The target is an anti-sigma factor antagonist from Bacillota.

Target sequence: MSFQIEKFIEDKKVRIVPVGDLDIVNSKGFKDEVLKLMDENQEILIDGEKLDYMDSTGLGVLISLYKKAKSTNSKLRLTKLKPNIYKLLDITGLNNVFEII

Starting nanobody, numbered sequentially rather than by an antibody scheme: EVQLQASGGGLVQAGGSLRLSCAASGRTFSNYTDAWFRQAPGKEREFVTAIIGSEARTSYTDSVKGRFTISRDNAKNTVYLEMNSLKPEDTAVYYCATVGFPLAPSQLEADYFLYWGQGTQVTVSS

Modelled complex:
Amino acid sequence: MSFQIEKFIEDKKVRIVPVGDLDIVNSKGFKDEVLKLMDENQEILIDGEKLDYMDSTGLGVLISLYKKAKSTNSKLRLTKLKPNIYKLLDITGLNNVFEII
Amino acid sequence: EVQLQASGGGLVQAGGSLRLSCAASGRTFSNYTDAWFRQAPGKEREFVTAIIGSEARTSYTDSVKGRFTISRDNAKNTVYLEMNSLKPEDTAVYYCATVGFPLAPSQLEADYFLYWGQGTQVTVSS
């Protein structure tokens, strides 16, 4: 399944919808795209409704985005995470790090 | 909350040895990556070495291979850096870092580590 990124931008708020699997093949591309959006926007919402799978490379990307958001005083939030993704955050201790709405 | 305390730094002559320790507390995860980074004056923080996941796979930057050894004592929740054959270019503040999952080799960079110690100074005189 090919990976895609859907973006919805309004008033310096961005909802980003990763589609498919976030793994070693596409993690760098996803990171680079979100970083560009963070440079221009105050609020970033990563919507997991279409995110089917994520591995440790994807977790690493989320950490780097979190650290970037803190350094620029931007808001980064996660939403609509599927059960398998939420469980992955829980077992790695990241469910208490990320703001999940 | 995860806290890291690095120690063991000091002043040593070239060719000498030091052992750094990093004691962790507050971990809620069991399959993690521990790493050492260093930052010399006027330079960016750079990766030195890591011990990755519960399988304890190790990785070293080229300039320290054969001279530095990372190890871990799980019972003491402590990671060590044994530094031998020290050179003046090893002079830096050494930082330990951790994250709650095994990182990929391509992700052994500061951006991917969530928890950091305060650092310990290592000074190698000629």
């Amino acid at each position: 399944m090919s990976f895609q990124i859907e973006k919805f931008i309004e008033d310096k708020k961005v909802r980003i919808v990763p589609v498919g699997d976030l793994d070693i093949v596409n993690s760098k591309g996803f990171k680079d795209e979100v970083l560009k959006l963070m440079d221009e926007n105050q609020e970033i919402l990563i919507d997991g409704e279409k995110l089917d799978y994520m591995d440790s490379t994807g977790l690493g990307v989320l950490i780097s985005l979190y650290k970037k958001a803190k350094s620029t005083n931007s808001k980064l939030r996660l939403t609509k995470l599927k059960p398998n993704i939420y469980k992955l955050l829980d077992i790695t201790g990241l469910n208490n790090v990320f703001e999940i709405i | 909350e995860v806290q890291l305390q690095a120690s063991g730094g000091g002043l040593v002559q070239a060719g000498g040895s030091l052992r750094l320790s990093c004691a962790a507390s507050g971990r809620t995860f069991s399959n993690y990556t521990d790493a050492w980074f260093r930052q010399a004056p006027g330079k960016e923080r750079e990766f030195v070495t890591a011990i990755i996941g519960s399988e304890a796979r190790t990785s070293y930057t080229d300039s320290v291979k054969g001279r530095f050894t990372i190890s871990r004592d799980n019972a003491k929740n402590t990671v060590y850096l044994e530094m031998n054959s020290l050179k003046p270019e090893d002079t830096a503040v050494y930082y330990c870092a951790t994250v709650g999952f095994p990182l990929a080799p391509s992700q052994l960079e500061a951006d991917y580590f969530l928890y950091w110690g305060q650092g310990t100074q290592v000074t190698v005189s000629s």

All structures, and the effect of every sequence change, are inferred from computational predictions rather than measured.

## Trial 1: Y115L

For binding to the target, Y115L in the binder's CDR3 is predicted to be strongly detrimental. Tyr115 only grazes the target's Gly93 and Val97, and leucine keeps no steady contact at all. Such faint contacts do not explain so large a loss, though the ring may help support the loop. The starting sequence remains the working design.

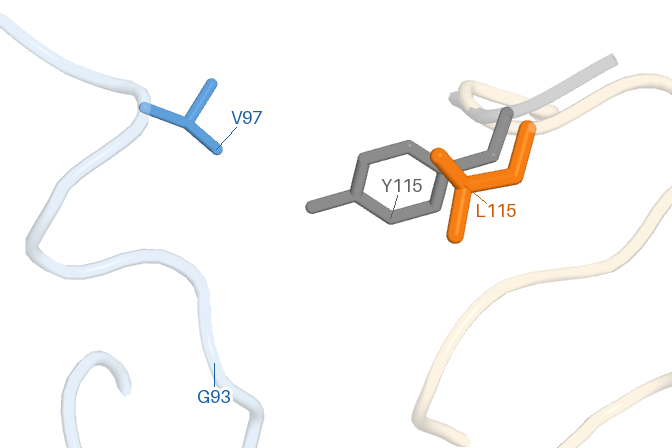
Y115L beside target Gly93 and Val97, with the old side chain in gray, the new one in orange and the target's residues in blue. Here and below, any dashes link polar atoms that lie close in one sampled model; the text counts only contacts that most of the models share.

## Trial 2: Y112N and L114V

Making Y112N and L114V together in CDR3 is predicted to strongly disfavor binding. Binder Tyr112 hydrogen-bonds to target Lys31 and lies against Gly60 and Ser64, whereas asparagine makes only glancing contacts. Binder Leu114 packs against target Ile63, Tyr66 and Val97, and valine retains just Ile63. Binder Gln107 also loses its hydrogen bond to the backbone of target Thr57. Both replacements seem too short, but their effects cannot be separated. Neither is kept.

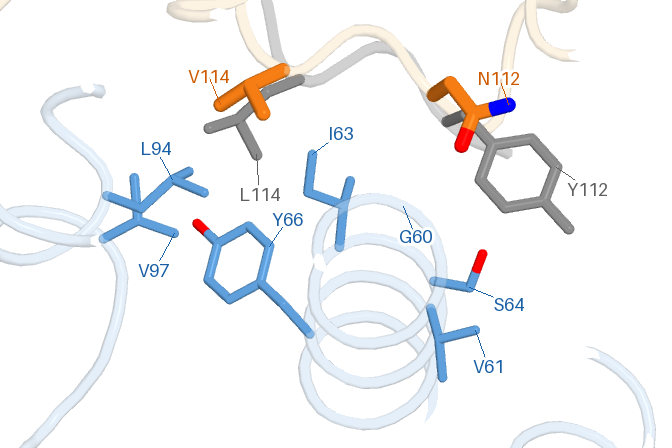
Y112N and L114V among target Gly60, Ile63, Ser64, Tyr66 and Val97.

## Trial 3: F101M and D111I

The model says F101M with D111I, both in CDR3, greatly weakens the interface. In the working design, Phe101 covers target Ser56, Leu59, Gly60, Ile63 and Thr92, while Asp111 forms a salt bridge with target Lys31. The variant cannot be placed reliably on the target. Methionine lacks the flat ring and isoleucine cannot pair with a charge, so either could be responsible. Both are dropped.

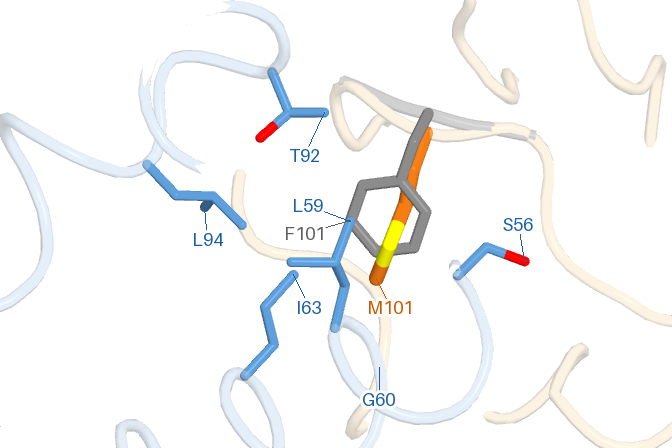
F101M laid onto the earlier design's pose, near target Ser56, Leu59, Gly60, Ile63 and Thr92.

## Trial 4: A110M and Y112F

The CDR3 pair A110M and Y112F is predicted to be detrimental to binding. Binder position 110 hydrogen-bonds to target Lys67 through the backbone, and methionine preserves that bond. Phenylalanine at 112 stays against target Gly60 but loses the Ser64 packing and, having no hydroxyl, the bond to Lys31. The missing hydroxyl is a plausible cause, although methionine may contribute. The working design is unchanged.

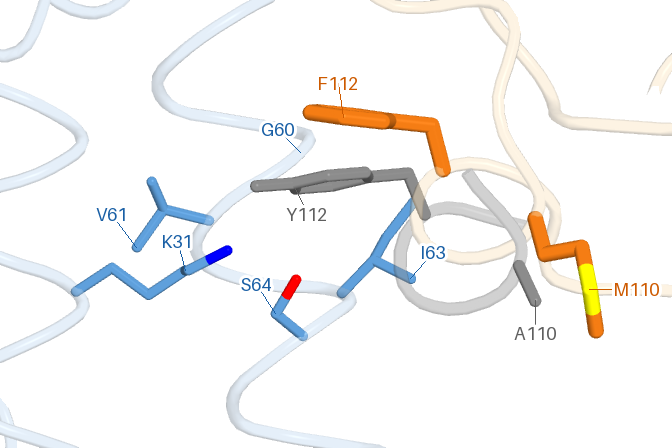
A110M and Y112F, with target Lys31, Gly60 and Ser64.

## Trial 5: G100R and Y112E

G100R and Y112E in CDR3 are expected to disfavor binding heavily. Binder Gly100 just brushes target Thr92, and the variant has no dependable pose. Arginine adds bulk and charge where there was no side chain, while glutamate removes the ring that rests on target Gly60 and Ser64. Either could upset the fit, and neither is carried forward.

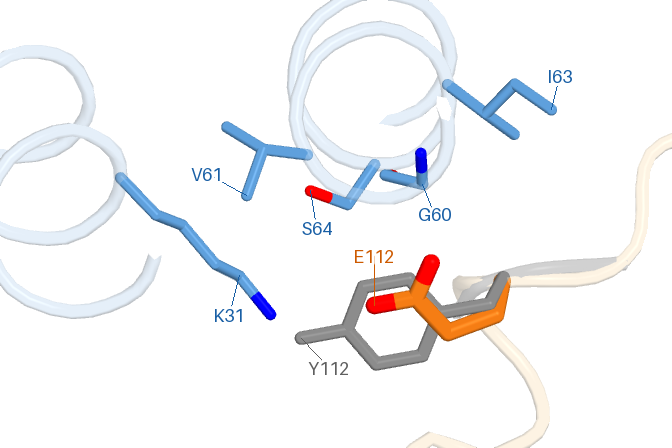
Y112E laid onto the earlier design's pose, near target Lys31, Gly60 and Ser64.

## Trial 6: F101S

According to the model, F101S severely weakens the interface. No convincing complex emerges once the binder's ring is gone. A small, polar serine probably cannot cover the hydrophobic surface around target Leu59 and Ile63. The working design retains Phe101.

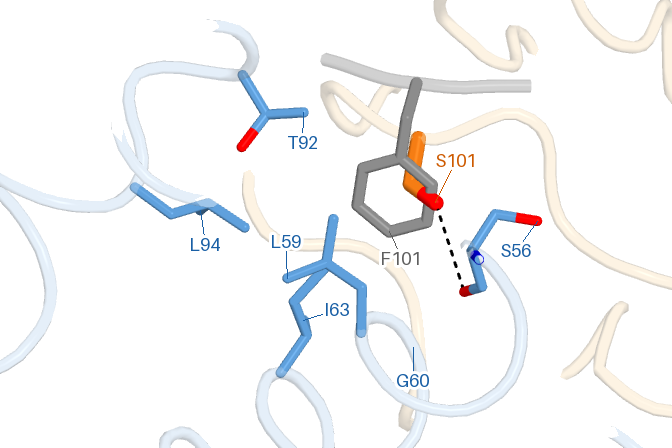
F101S facing target Ser56, Leu59, Gly60, Ile63 and Thr92.

## Trial 7: F101L

For predicted binding, F101L is beneficial. Leucine covers less than the ring did, staying against target Ser56 and Leu59 but no longer packing with Gly60, Ile63 or Thr92. Elsewhere, binder Pro102 now rests on target Ser56, and binder Leu114 gains contact with target Lys67. The gain may come from the loop settling differently around a side chain that is still hydrophobic. F101L enters the working design.

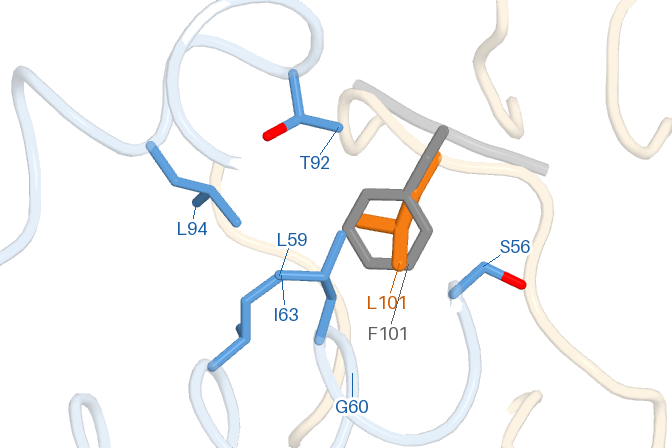
F101L with target Ser56, Leu59, Gly60, Ile63 and Thr92.

## Trial 8: L101A and P102H

L101A and P102H, side by side in CDR3, strongly disfavor binding in the prediction. Alanine keeps only the contact with target Leu59. Histidine retains the backbone hydrogen bond that Pro102 makes to target Ser56 but loses proline's packing there. Binder Val99 gains contact with target Ile63, which does not make up the difference. Reduced hydrophobic bulk and a looser loop are both possible causes. The pair is discarded.

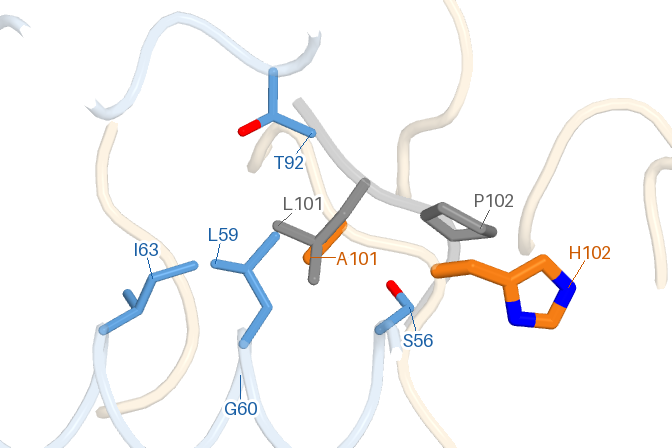
L101A and P102H near target Ser56 and Leu59.

## Trial 9: F29L

The model says F29L, in CDR1, leaves the interface about as strong as before. Phenylalanine and leucine both sit against target Thr92, which suggests that this contact does not need an aromatic ring. With no clear gain, the working design keeps Phe29.

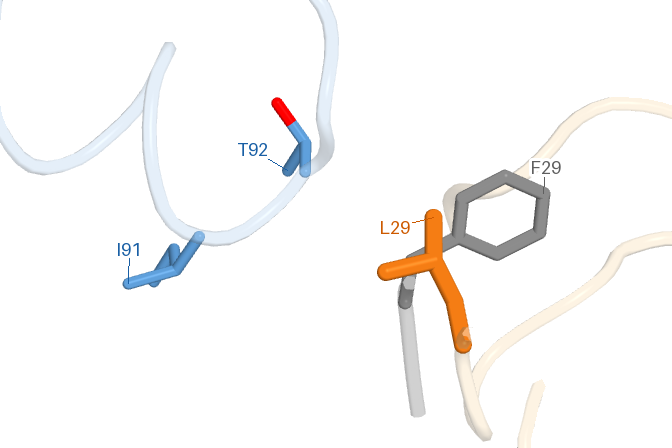
F29L next to target Ile91 and Thr92.

## Trial 10: F113M

For binding to the target, F113M in CDR3 is computed to be detrimental. Both residues make the same backbone hydrogen bond to target Lys67, so the contacts do not account for the loss. The ring may instead help hold the binder's loop in shape. Phe113 stays.

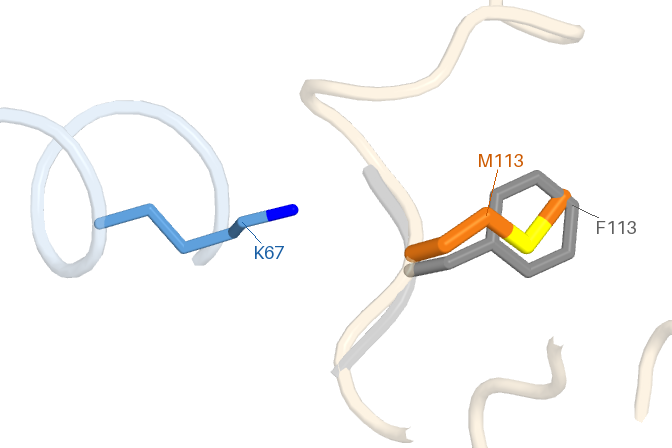
F113M beside target Lys67.

## Trial 11: D111T

D111T is predicted to disfavor binding by a wide margin. In the current working design, Asp111 no longer shows its salt bridge and only skims target Lys31, Ile63, Ser64 and Lys67. Threonine packs against Ser64 but removes a negative charge near those lysines, which may matter even without a steady ion pair. The edit is not kept.

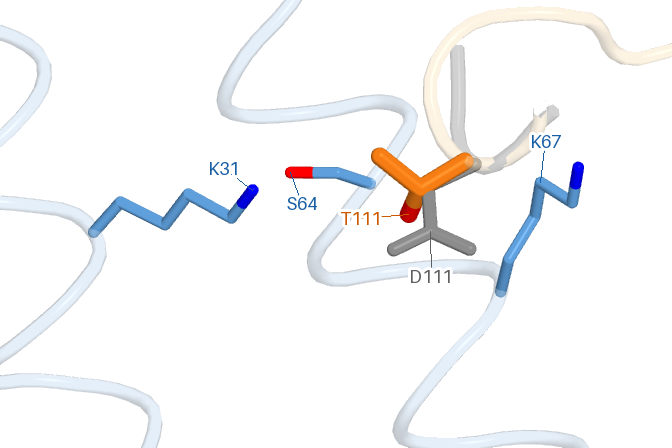
D111T with target Lys31, Ser64 and Lys67.

## Trial 12: Y112I

In the model, Y112I greatly weakens the interface. Isoleucine still meets target Gly60 but loses the Lys31 hydrogen bond and the Ser64 packing. Binder Gln107 also lets go of target Thr57, and a new backbone bond from binder Asp111 to target Lys67 does not compensate. Hydrophobicity alone seems insufficient here: tyrosine offers a flat face for the exposed helix surface at glycine, plus a polar tip. Tyr112 stays.

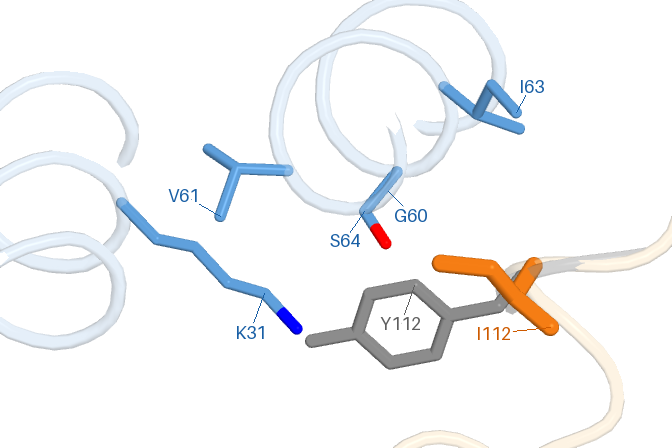
Y112I near target Lys31, Gly60 and Ser64.

## Trial 13: D111S and Y112F

Together, D111S and Y112F are predicted to be highly detrimental to binding. The variant has no reliable pose from which to read contacts. It lacks both the carboxylate and the hydroxyl that the binder presents toward target Lys31, so it may have lost its polar hold on that side of the site. Neither edit is adopted.

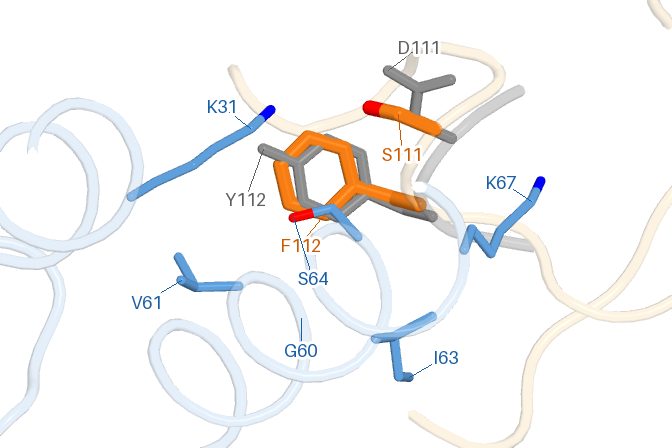
D111S and Y112F, with target Lys31, Gly60, Ser64 and Lys67.

## Trial 14: D111S

D111S alone is expected to disfavor binding. Serine makes the same faint contacts as aspartate with target Lys31, Ile63, Ser64 and Lys67, leaving the lost charge as a likely explanation. The drop is milder than in the previous trial, suggesting that removing the hydroxyl of binder Tyr112 carries a cost of its own. The working design keeps Asp111.

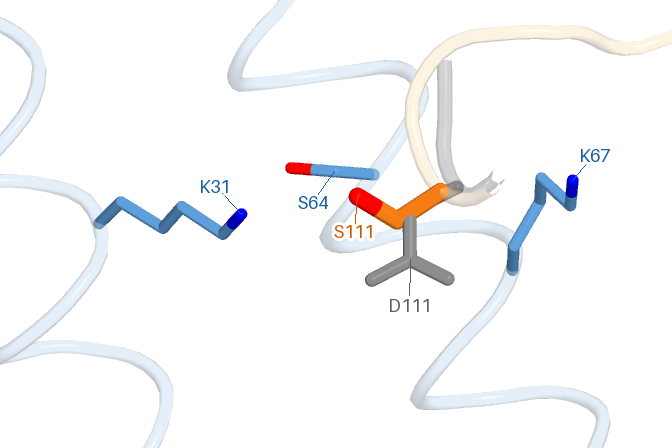
D111S near target Lys31, Ser64 and Lys67.

## Trial 15: L101D

The model says L101D weakens the interface sharply. Leucine's contacts with target Ser56 and Leu59 give way to an uncertain pose. Aspartate is similar in shape, but burying its charge against a largely nonpolar patch is probably costly, in keeping with the result for serine at this position. The edit is dropped.

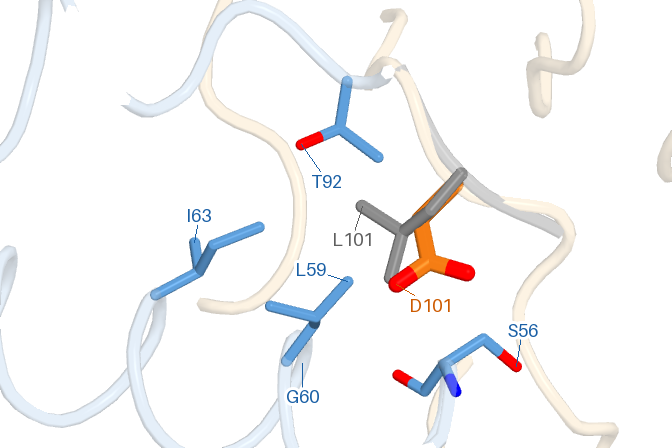
L101D laid onto the earlier design's pose, facing target Ser56, Leu59 and Ile63.

## Trial 16: L114F

For predicted binding, L114F is strongly detrimental. Binder Leu114 nestles among target Ile63, Tyr66, Lys67 and Val97, whereas the phenylalanine variant cannot be positioned with confidence. Both side chains are hydrophobic, so the larger, rigid ring probably fits this space poorly. Leu114 stays.

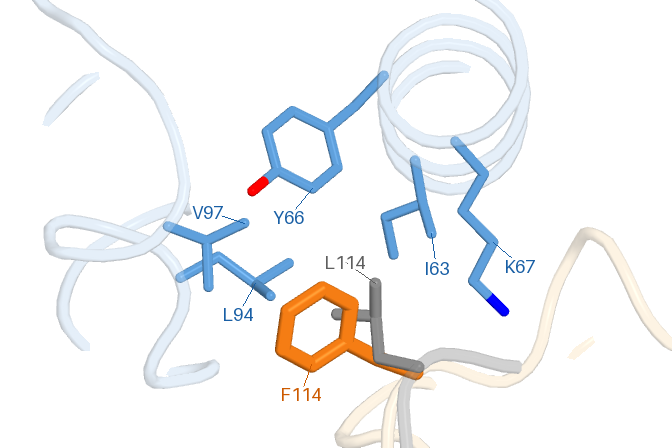
L114F among target Ile63, Tyr66, Lys67 and Val97.

## Trial 17: D111E

D111E is predicted to favor binding. Where aspartate only skims the surface, glutamate forms a salt bridge with target Lys31 and both hydrogen-bonds to and packs against Ser64. One extra methylene appears to bring the same charge within reach of its partners. This fits the losses with serine and threonine, which are short and uncharged. D111E joins Leu101 in the working design.

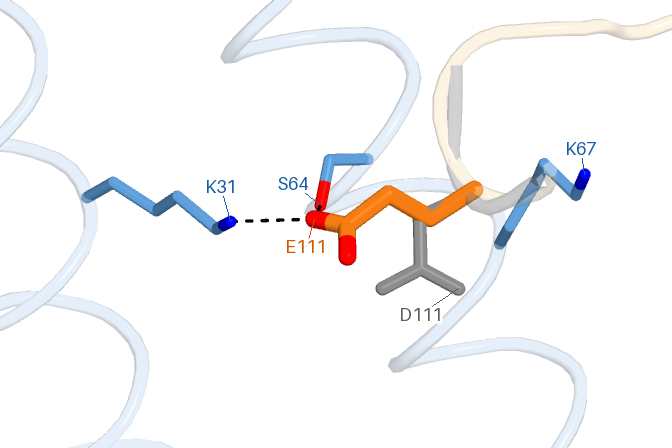
D111E with target Lys31, Ser64 and Lys67.

## Trial 18: L101F and L103I

The model says L101F with L103I, both in CDR3, strengthens the interface. The restored ring keeps contact with target Ser56 and Leu59 and extends to Ile63 and Thr92. Neither leucine nor isoleucine at 103 touches the target steadily. Binder Glu111 gains a backbone hydrogen bond to target Lys67, while binder Pro102 releases target Ser56 and binder Leu114 loses its Lys67 packing.

Leucine was preferred at 101 in trial 7, so the ring's value may depend on Glu111 or Ile103, or Ile103 may help indirectly. Neither edit can be credited alone, and both enter the working design.

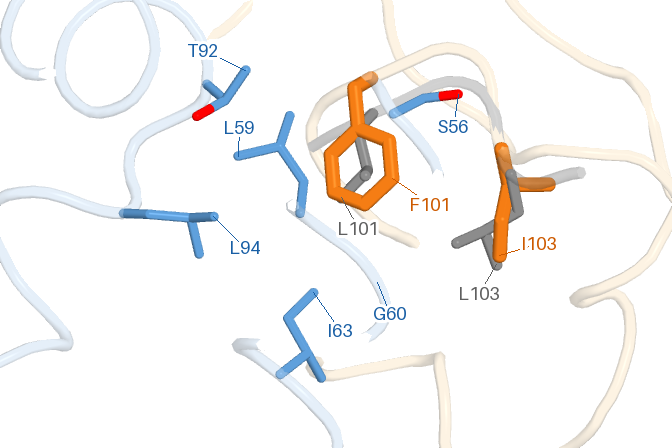
L101F and L103I, with target Ser56, Leu59, Ile63 and Thr92.

## Trial 19: V99T and F101V

The CDR3 edits V99T and F101V are predicted to be very detrimental to binding. Position 99 only grazes target Ile63 with either residue. Valine at 101 packs with target Thr92 and Leu94 but gives up Ser56, Leu59 and Ile63. Binder Ile103 now meets target Leu59 and Gly60, and binder Glu111 loses its backbone bond to target Lys67. The loop seems to rearrange around an underfilled site, though V99T may share the blame. Neither edit is kept.

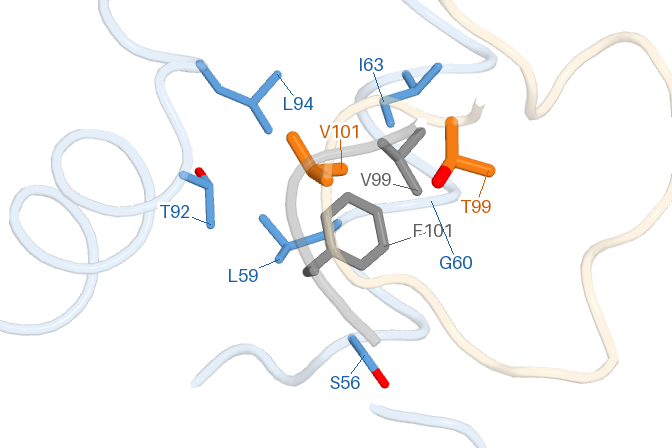
V99T and F101V near target Leu59, Ile63, Thr92 and Leu94.

## What the predictions favor

The best design overall comes from trial 18 and is predicted to bind far better than the start, with a confidently modelled interface. Because position 101 returns to phenylalanine, its only net edits are L103I and D111E.

Final sequence: EVQLQASGGGLVQAGGSLRLSCAASGRTFSNYTDAWFRQAPGKEREFVTAIIGSEARTSYTDSVKGRFTISRDNAKNTVYLEMNSLKPEDTAVYYCATVGFPIAPSQLEAEYFLYWGQGTQVTVSS

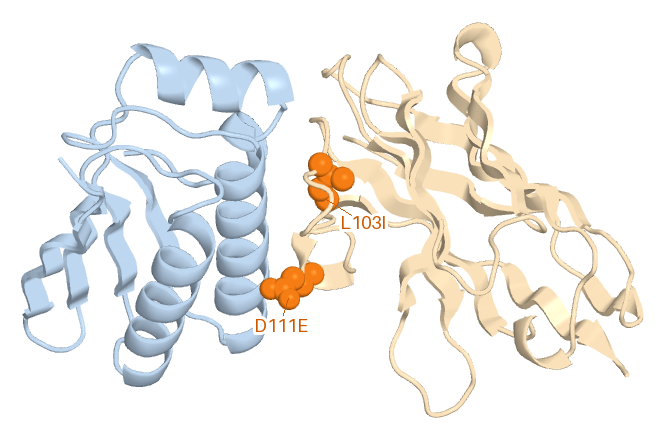
The whole final complex, with the target in pale blue, the binder in pale orange and the side chains changed by L103I and D111E as orange spheres.

The predictions favor a binder whose CDR3 covers the helical target surface from Ser56 to Lys67. Binder position 101 needs a sizeable hydrophobic side chain, phenylalanine or leucine depending on its context, against the patch around target Leu59. Position 114 suits leucine, which fits among target Ile63, Tyr66 and Val97. Target Lys31 and Ser64 are best met by glutamate at 111, with its charge and reach, and tyrosine at 112, with its ring and hydroxyl.

Around these positions, binder Gln107 bonds to the backbone of target Thr57, and the backbones of binder residues 110, 111 and 113 hold target Lys67. In CDR1, position 29 accepts phenylalanine or leucine against target Thr92.

The predictions argue against small, polar or charged residues at 101, loss of the negative charge at 111, replacement of Tyr112 and a bulky ring at 114. They also favor keeping the binder's Phe113 and Tyr115, whose side chains appear to matter despite making little direct contact with the target.